Q: A phenylalanine sits in a loop of the target, a cupin from Streptomycetaceae, where both a strand and a helix of a 66-residue minibinder can reach it.
The target sequence is: MDWERLSERPGLDPYLQELALFLDAHFARTFGLLWPENDPVVPLDAGGSPDAALAAYVATGLTALLGWKVAHATGARPPSGHVLVIQSAGSSHWTVLSPGDVAAEVSTLSGEALYLPSGCRSSAVHSDDARHVILVVTDPEEGPPAPPAAPAADGLQG
The starting binder is: RRRPPRPIRASSPRADGTTARAIFYVRRYVDEDGRFMVEVTAEFEDPRHPPLRRLFESFASLSDRR

In silico complex, binder last:
């Protein structure tokens, strides 16, 4: 029933719908780990890498579903702001820091997604074959952005 | 229908230098009315340790229905 309501849009990939619902719930509130029940239906691109194709697909799809800006982060610098990490290969072990000196340990296996809200500090240890798709998520209705005053801490050091 | 959530192991120092620990399981699903629901359960070593309880409550507040 409820799944049918969420999938009433023709051509909607259940993977993108699941990811959009996950992000909508967690955004600007707390980190989260998602193991999607659905695999993405990403068109193969003879000229592009699978990660680049996945990144473009998810960025475009989530932007359309949420009305937010979702963009693939391709630079060497760790992104600041709200971050969605998709483990595209291998595994990673994250330490996510919450207020009050709370450290949360989460693992991401291939296919899983980790959301880190803006200002969330984290660190990670990666398997040798680990690969990630990193997406920066911006809600245009979020209040006036404060300029970054200090270097952001994150677990995306690589 | 949904895969069970993987545990989130959390820790926080106590004033005496020992470590309080908890394990959280955060399950997300869509109910029959199309509402996004979050169920969180926890195994607390010390259920009254405030930083770990605050993290629990932050997960518990994620439902778009109360």
């Amino acid at each position: 029933m409820d799944w049918e309501r969420l999938s009433e849009r023709p051509g909607l990939d259940p993977y993108l719908q699941e990811l959009a619902l996950f992000l909508d719930a967690h955004f600007a509130r707390t980190f989260g780990l998602l193991w999607p029940e659905n695999d993405p239906v990403v068109p193969l691109d003879a000229g592009g890498s699978p990660d680049a194709a996945l990144a473009a697909y998810v960025a475009t799809g989530l932007t359309a579903l949420l009305g937010w800006k979702v963009a693939h982060a391709t630079g060497a610098r760790p992104p600041s702001g709200h971050v969605l990490v998709i483990q595209s290969a291998g595994s990673s072990h994250w330490t996510v820091l919450s207020p009050g000196d709370v450290a949360a340990e989460v693992s991401t296996l291939s296919g899983e997604a980790l959301y880190l809200p803006s200002g969330c500090r984290s660190s990670a240890v990666h398997s040798d074959d680990a690969r990630h798709v990193i997406l920066v998520v911006t809600d245009p209705e979020e209040g006036p952005p404060a300029p970054p005053a200090a270097p952001a801490a994150d677990g995306l050091q690589g | 229908r949904r895969r069970p959530p993987r545990p989130i192991r959390a820790s926080s120092p106590r004033a005496d230098g020992t470590t309080a620990r908890a394990i959280f399981y955060v399950r997300r699903y869509v109910d029959e009315d199309g509402r996004f629901m979050v169920e969180v359960t926890a195994e607390f070593e010390d259920p009254r340790h405030p930083p770990l309880r605050r993290l629990f409550e932050s997960f518990a507040s994620l439902s778009d229905r109360r």
How do they fit together?

A: That residue is target Phe31, met by binder Ile8 and Phe59. The binder's first strand pairs with a target strand through backbone hydrogen bonds, while binder Phe36 and Leu62 lie against a helical stretch and the loop after it. All structures and binding effects here are predicted by computation, not measured. Each candidate carries substitutions in the binder and is compared with the incumbent, the best design so far.

Q: Arg6, in the first strand, rests on target Leu109 and forms a salt bridge with target Glu112. What does R6Y do to the predicted strength of the complex?

A: Nothing notable, so the starting design stays. Tyr6 lies against target Leu33 and hydrogen-bonds to its backbone, and binder Arg3 gains a salt bridge to target Glu37. These may offset the lost Glu112 pairing and looser packing around target Val102 and Ala104.

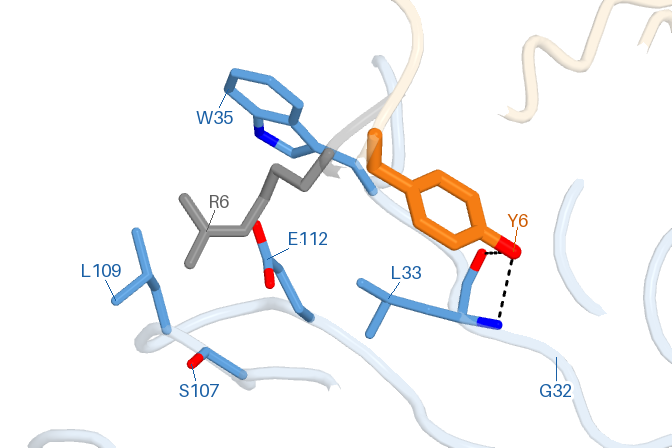
R6Y near target Leu33, Leu109 and Glu112, with the old side chain gray, the new one orange and target residues blue. Throughout, dashed lines are the polar contacts of just the one model drawn; the discussion ignores those that don't recur across predictions.

Q: Arg1 grazes target Glu37, and Ser11 pairs its backbone with target Ala103. Is R1V+S11A a gain or a loss for binding?

A: A large predicted loss, with no reliable binding arrangement. Alanine can make the same backbone bond, so the contacts offer little explanation, and neither substitution can be singled out.

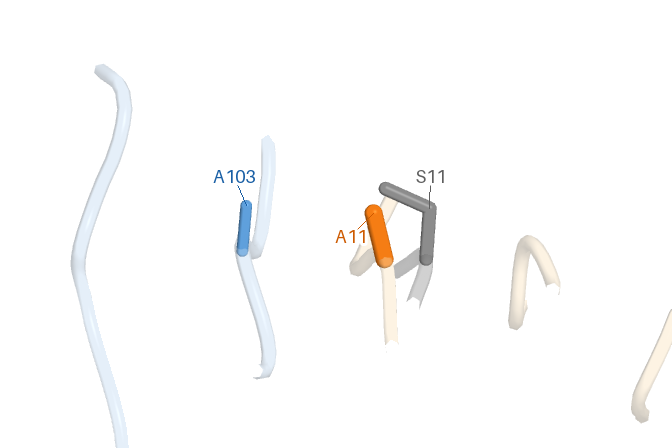
S11A beside target Ala103, overlaid on the earlier design's pose.

Q: Arg2 leans on target Glu37, and Arg9 shares a backbone hydrogen bond with target Glu105. Would you expect R2E+R9V to destabilise the complex?

A: Yes, it is predicted to be severely destabilised, with no dependable fit. Removing positive charges beside target glutamates, and adding a negative one, could be responsible.

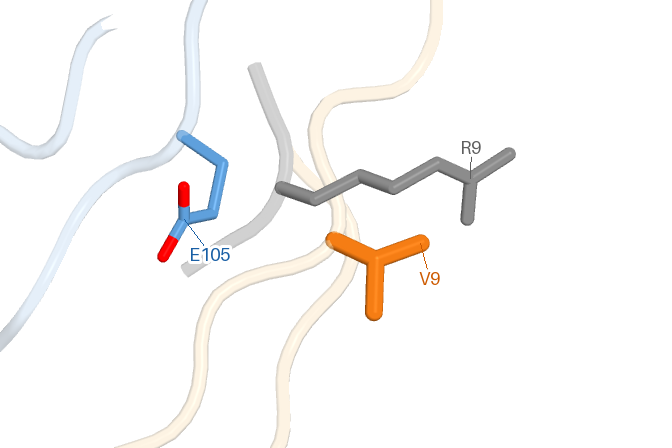
R9V beside target Glu105, overlaid on the earlier design's pose.

Q: Ala10, in the paired strand, sits against target Ala104. What does A10M do to the complex?

A: It greatly weakens predicted binding, leaving the binder's placement uncertain. The longer side chain may be hard to accommodate with the strand as it stands, though the contacts do not establish that.

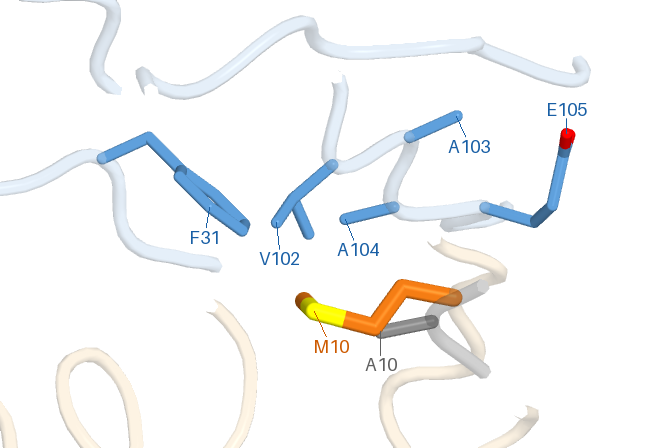
A10M near target Phe31, Val102 and Ala104, overlaid on the earlier design's pose.

Q: Asp33, in a binder loop, has no lasting contact with the target. Is D33T a gain or a loss?

A: A heavy predicted loss, with no trustworthy complex. The interface does not account for it. Aspartate often supports tight turns that branched threonine suits less well, so the binder's own fold may suffer.

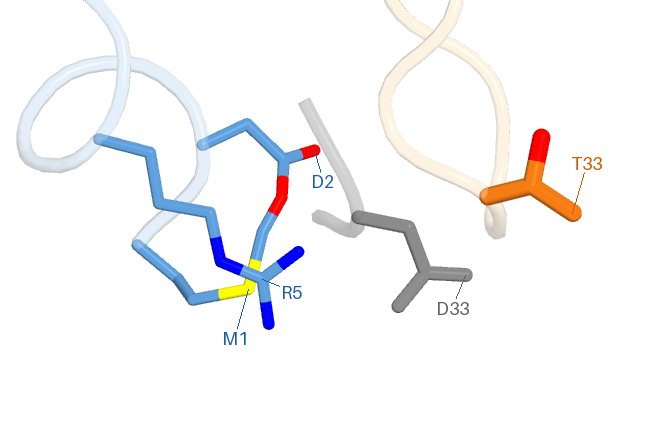
D33T with target Met1, Asp2 and Arg5, overlaid on the earlier design's pose.

Q: Arg28, in the second strand, touches target Phe22 and hydrogen-bonds to target His26 and the Leu33 backbone. Phe59, in the binder's helix, covers target Thr30 and Phe31. Would you expect R28S+F59H to destabilise the complex?

A: Yes, drastically, and the prediction settles on no clear arrangement. Serine has far less reach than arginine, and histidine brings polarity to a greasy contact, but this candidate cannot separate the two effects.

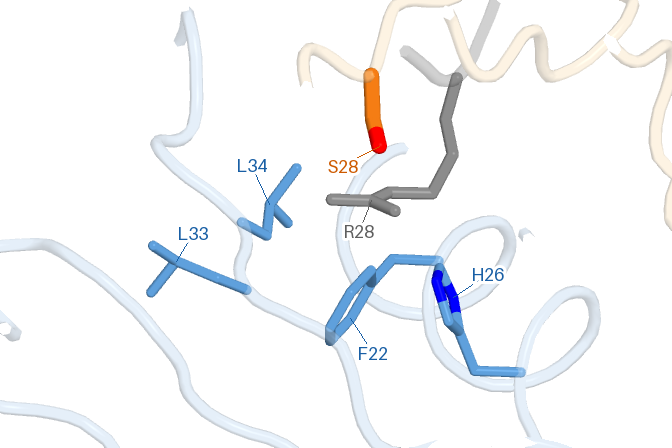
R28S near target Phe22, His26, Leu33 and Leu34.

Q: Pro7 brushes target Glu105, and Ala10 sits against target Ala104. What does P7A+A10L do to the complex?

A: It strengthens predicted binding, and this candidate becomes the incumbent. Leu10 spans target Val102 and Ala104, while Ala7 makes no stable contact. Binder Arg6 shifts from target Leu109 to Leu33, and binder Val30 reaches target Leu21. Leucine plausibly buries more nonpolar surface, and removing proline may let the strand adjust, so the credit belongs to the pair.

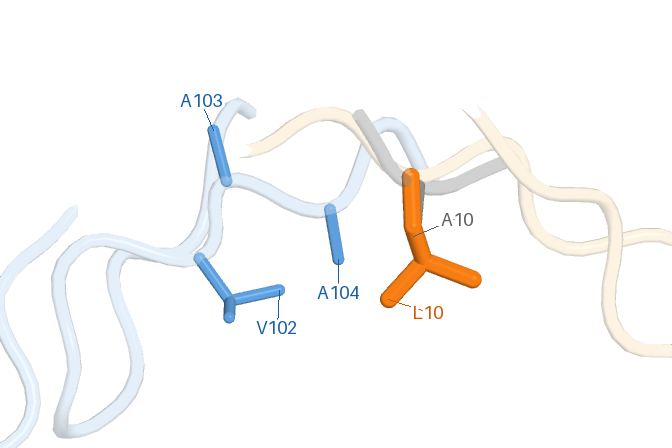
A10L beside target Val102, Ala103 and Ala104.

Q: Phe59 still covers target Thr30 and Phe31. Is F59D a gain or a loss?

A: A large predicted loss, with no convincing fit. Burying a carboxylate against an aromatic ring means shedding water for little return, which probably explains it.

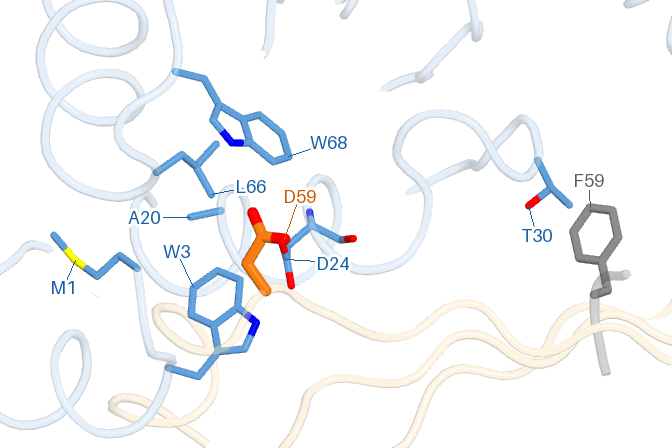
F59D with target Trp3, Asp24, Thr30 and Trp68, overlaid on the earlier design's pose.

Q: Arg9 pairs its backbone with target Glu105. Would you expect R9D to destabilise the complex?

A: Yes, sharply, with no dependable placement predicted. Aspartate is a poor strand former and may repel Glu105. Since the candidate with valine here also fares badly, the arginine side chain may matter even though its contact is through the backbone.

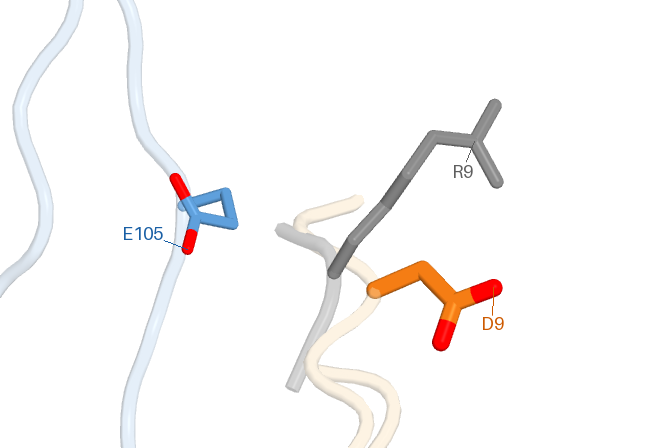
R9D beside target Glu105, overlaid on the earlier design's pose.

Q: Leu10 lies across target Val102 and Ala104. What does L10M do to the complex?

A: Nothing notable in the prediction, so leucine stays. Met10 keeps those partners and reaches target Phe31, while binder Ile8 loses target Val106 and binder Val30 loses target Leu21. This candidate differs from the earlier methionine one only by P7A, which suggests that Ala7 helps the strand accept a larger residue at position 10.

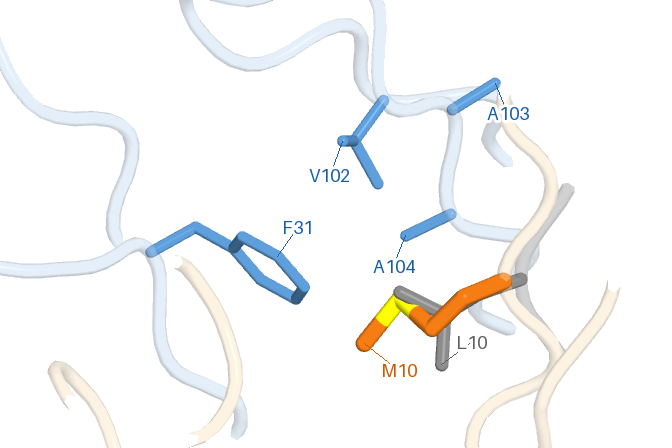
L10M near target Phe31, Val102 and Ala104.

Q: Ser12 touches target Val102, and Arg65, in the binder's tail, lies against the like-charged target Arg29. Is S12K+R65Q a gain or a loss?

A: A predicted loss. Lys12 keeps Val102 and hydrogen-bonds to the backbone of target Gly100, but binder Pro13 leaves target Asp101, and Gln65 only skims Arg29. The lost packing may outweigh both the new bond and the relief from repulsion, though either substitution could be responsible.

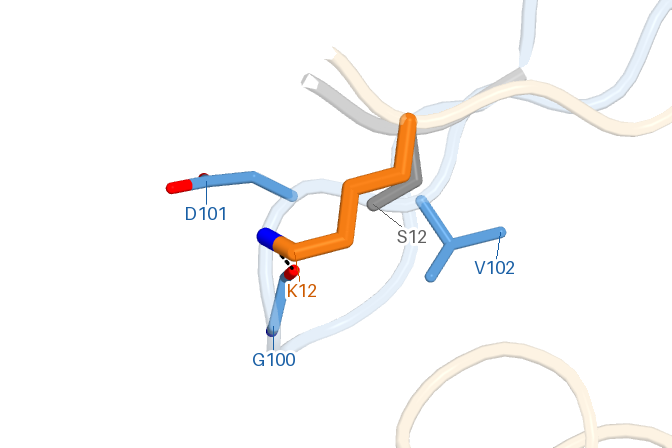
S12K beside target Gly100, Asp101 and Val102.

Q: Arg6 now contacts target Leu33, Trp35 and the Ser107 backbone, and keeps its salt bridge to Glu112. Ser12 touches target Val102. Would you expect R6Q+S12V to destabilise the complex?

A: Yes, severely, and no reliable complex is predicted. Glutamine gives up the salt bridge, but so does tyrosine, at no net cost. Perhaps glutamine offers less in exchange, or valine fits poorly at position 12.

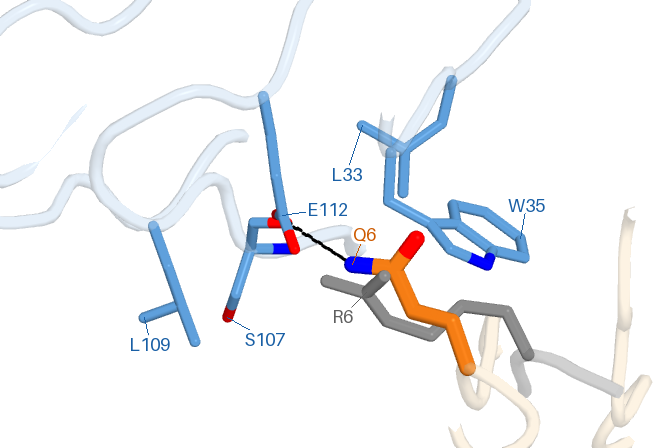
R6Q near target Leu33, Trp35, Ser107 and Glu112.

Q: Leu10 covers target Val102 and Ala104, and Leu62, in the binder's helix, rests on target His26 and Arg29. What does L10F+L62A do to the complex?

A: It weakens predicted binding greatly, leaving the arrangement in doubt. A rigid ring may not fit where leucine and methionine can, and alanine strips packing from the helix. Either could suffice.

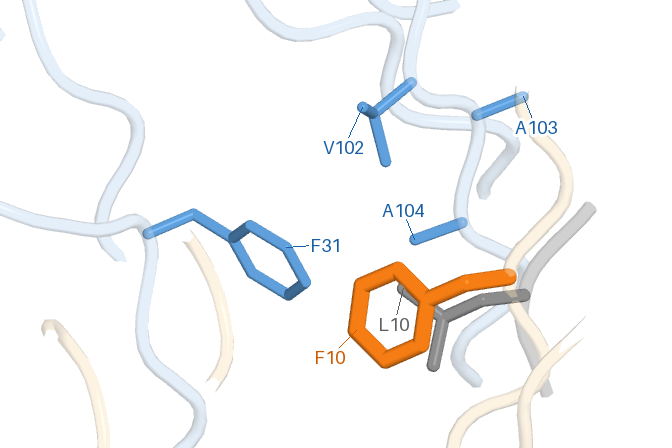
L10F near target Phe31, Val102 and Ala104.

Q: Phe36, in the third strand, nestles against target Leu21, Phe22 and Ala25. Is F36V a gain or a loss?

A: A large predicted loss, with no secure placement. Valine is nonpolar but probably too short to cover this face of the target helix.

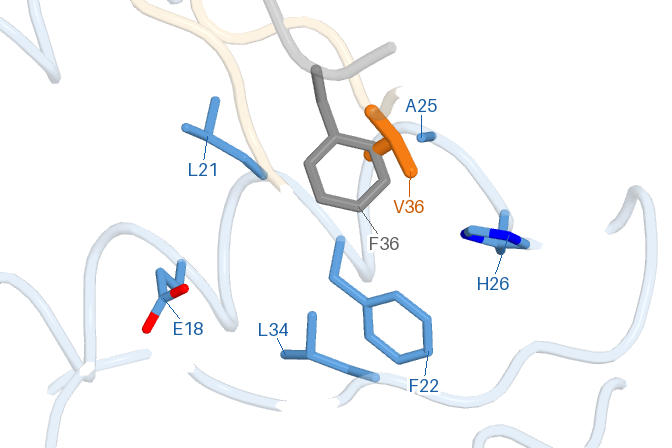
F36V near target Leu21, Phe22, Ala25 and Leu34.

Q: Phe36 has those same partners, and Ser61 just brushes target Arg29. Would you expect F36W+S61Y to destabilise the complex?

A: Yes, it is predicted to be less stable. Trp36 meets target Glu18 and Leu21 but gives up Phe22 and Ala25, and binder Val30 loses Leu21. Tyr61 still only brushes Arg29. The larger ring seems to sit less well than phenylalanine, although the tyrosine may contribute.

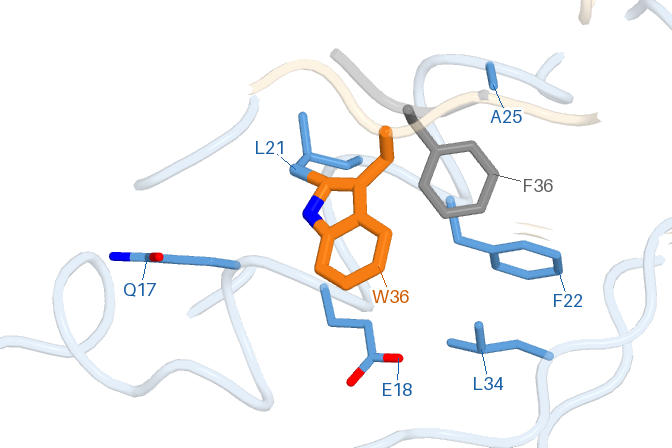
F36W near target Glu18, Leu21, Phe22 and Ala25.

Q: Arg28 hydrogen-bonds to target His26 and the Leu33 backbone, and lies against target Leu34 and Trp35. What does R28S do to the complex?

A: It strengthens predicted binding, giving a new incumbent. Ser28 hardly reaches Leu33 and Leu34. However, binder Arg3 now hydrogen-bonds to the backbone of target Pro36, binder Pro4 settles on target Trp35, and binder Val30 meets target Glu18, although some packing on target Val102 goes. Removing a bulky, charged side chain may let the surfaces seat better. This also casts suspicion on F59H in the earlier pairing, though that binder lacked P7A+A10L.

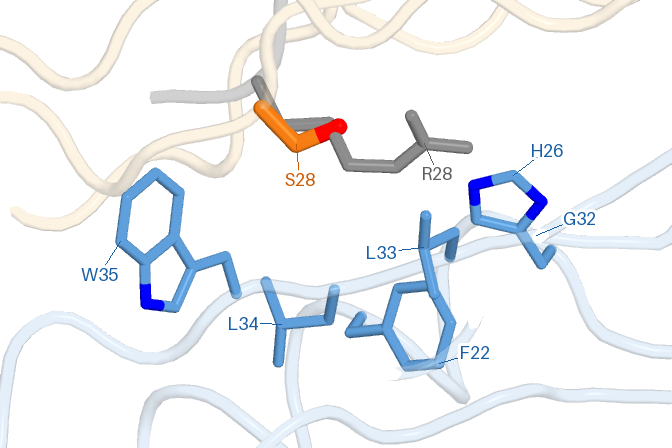
R28S near target His26, Leu33, Leu34 and Trp35.

Q: Val26, in the second strand, has no persistent target contact. Is V26I a gain or a loss?

A: Seemingly neither, a predicted wash, so valine stays. Ile26 also stays clear of the target, as might be expected of so similar a side chain. Binder Leu10 regains target Val102 while binder Pro4 loses target Trp35.

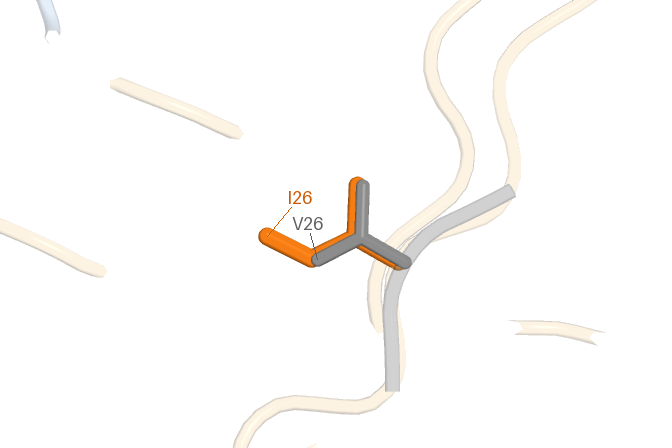
V26I, with no target residue close enough to be drawn.

Q: Leu55, in the binder's helix, lightly touches target Thr30, Phe31 and Val102. Would you expect L55A to destabilise the complex?

A: No, predicted stability stays about the same, and the incumbent stands. Ala55 retains only a faint touch on Val102, so the leucine's glancing contacts probably add little.

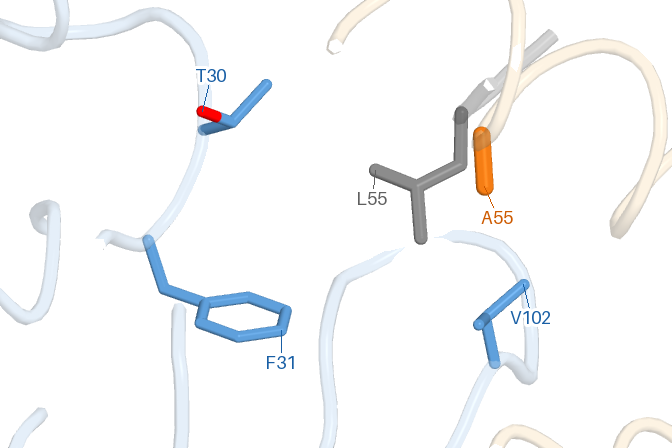
L55A near target Thr30, Phe31 and Val102.

Q: Phe59 now lies against target His26 and Phe31. What does F59L do to the complex?

A: Nothing notable is predicted, and phenylalanine is kept. Leu59 only skims target His26, Thr30 and Phe31, while binder Phe36 picks up His26. Set beside the aspartate and histidine candidates, this suggests that being nonpolar matters more here than being aromatic.

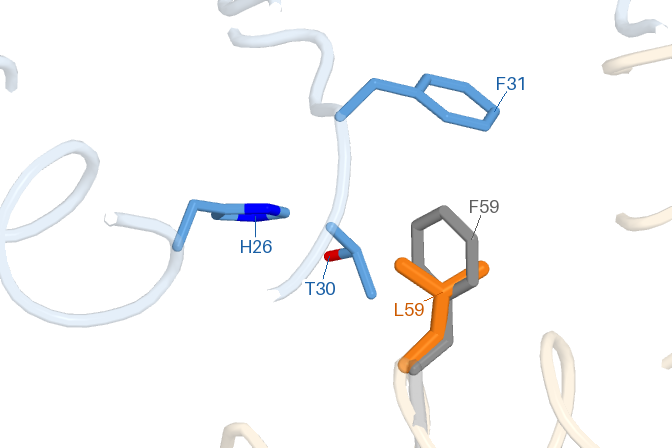
F59L near target His26, Thr30 and Phe31.

Q: Which design comes out best overall?

A: The one carrying P7A+A10L+R28S. It has a confidently modelled interface and is predicted to bind far better than the start.
Its sequence is: RRRPPRAIRLSSPRADGTTARAIFYVRSYVDEDGRFMVEVTAEFEDPRHPPLRRLFESFASLSDRR

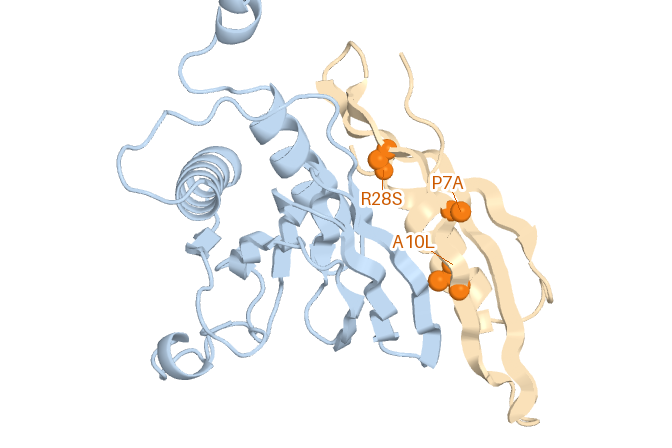
The whole final complex, with the target pale blue, the binder pale orange and the side chains that differ from the start as orange spheres.

Q: What does this target want from a binder?

A: The predictions favor a strand paired through the backbones of binder Arg9 and Ser11 with target Glu105 and Ala103. Along it, binder Ile8 covers target Phe31, and position 10 takes leucine or methionine over target Ala104, with alanine at position 7. Binder Arg6 links to target Glu112, though tyrosine serves about as well in the starting design, and binder Arg3 and Pro4 lie against target Trp35.

On the helical side, they favor phenylalanine at binder position 36 against target Leu21, Phe22 and Ala25, phenylalanine or leucine at 59 near target His26 and Phe31, and a small serine over arginine at 28. Binder Val30 and Leu62 add packing, while positions 26 and 55 tolerate the nonpolar replacements tried.

They argue against aspartate at binder positions 9 and 59, valine at 36, threonine at 33, and methionine at 10 while Pro7 remains. Histidine at 59, tryptophan at 36, phenylalanine at 10 and alanine at 62 are suspect too, but appear only in paired substitutions. Overall, the predictions favor intact strand pairing and well-fitted nonpolar side chains over simply adding bulk or hydrogen bonds.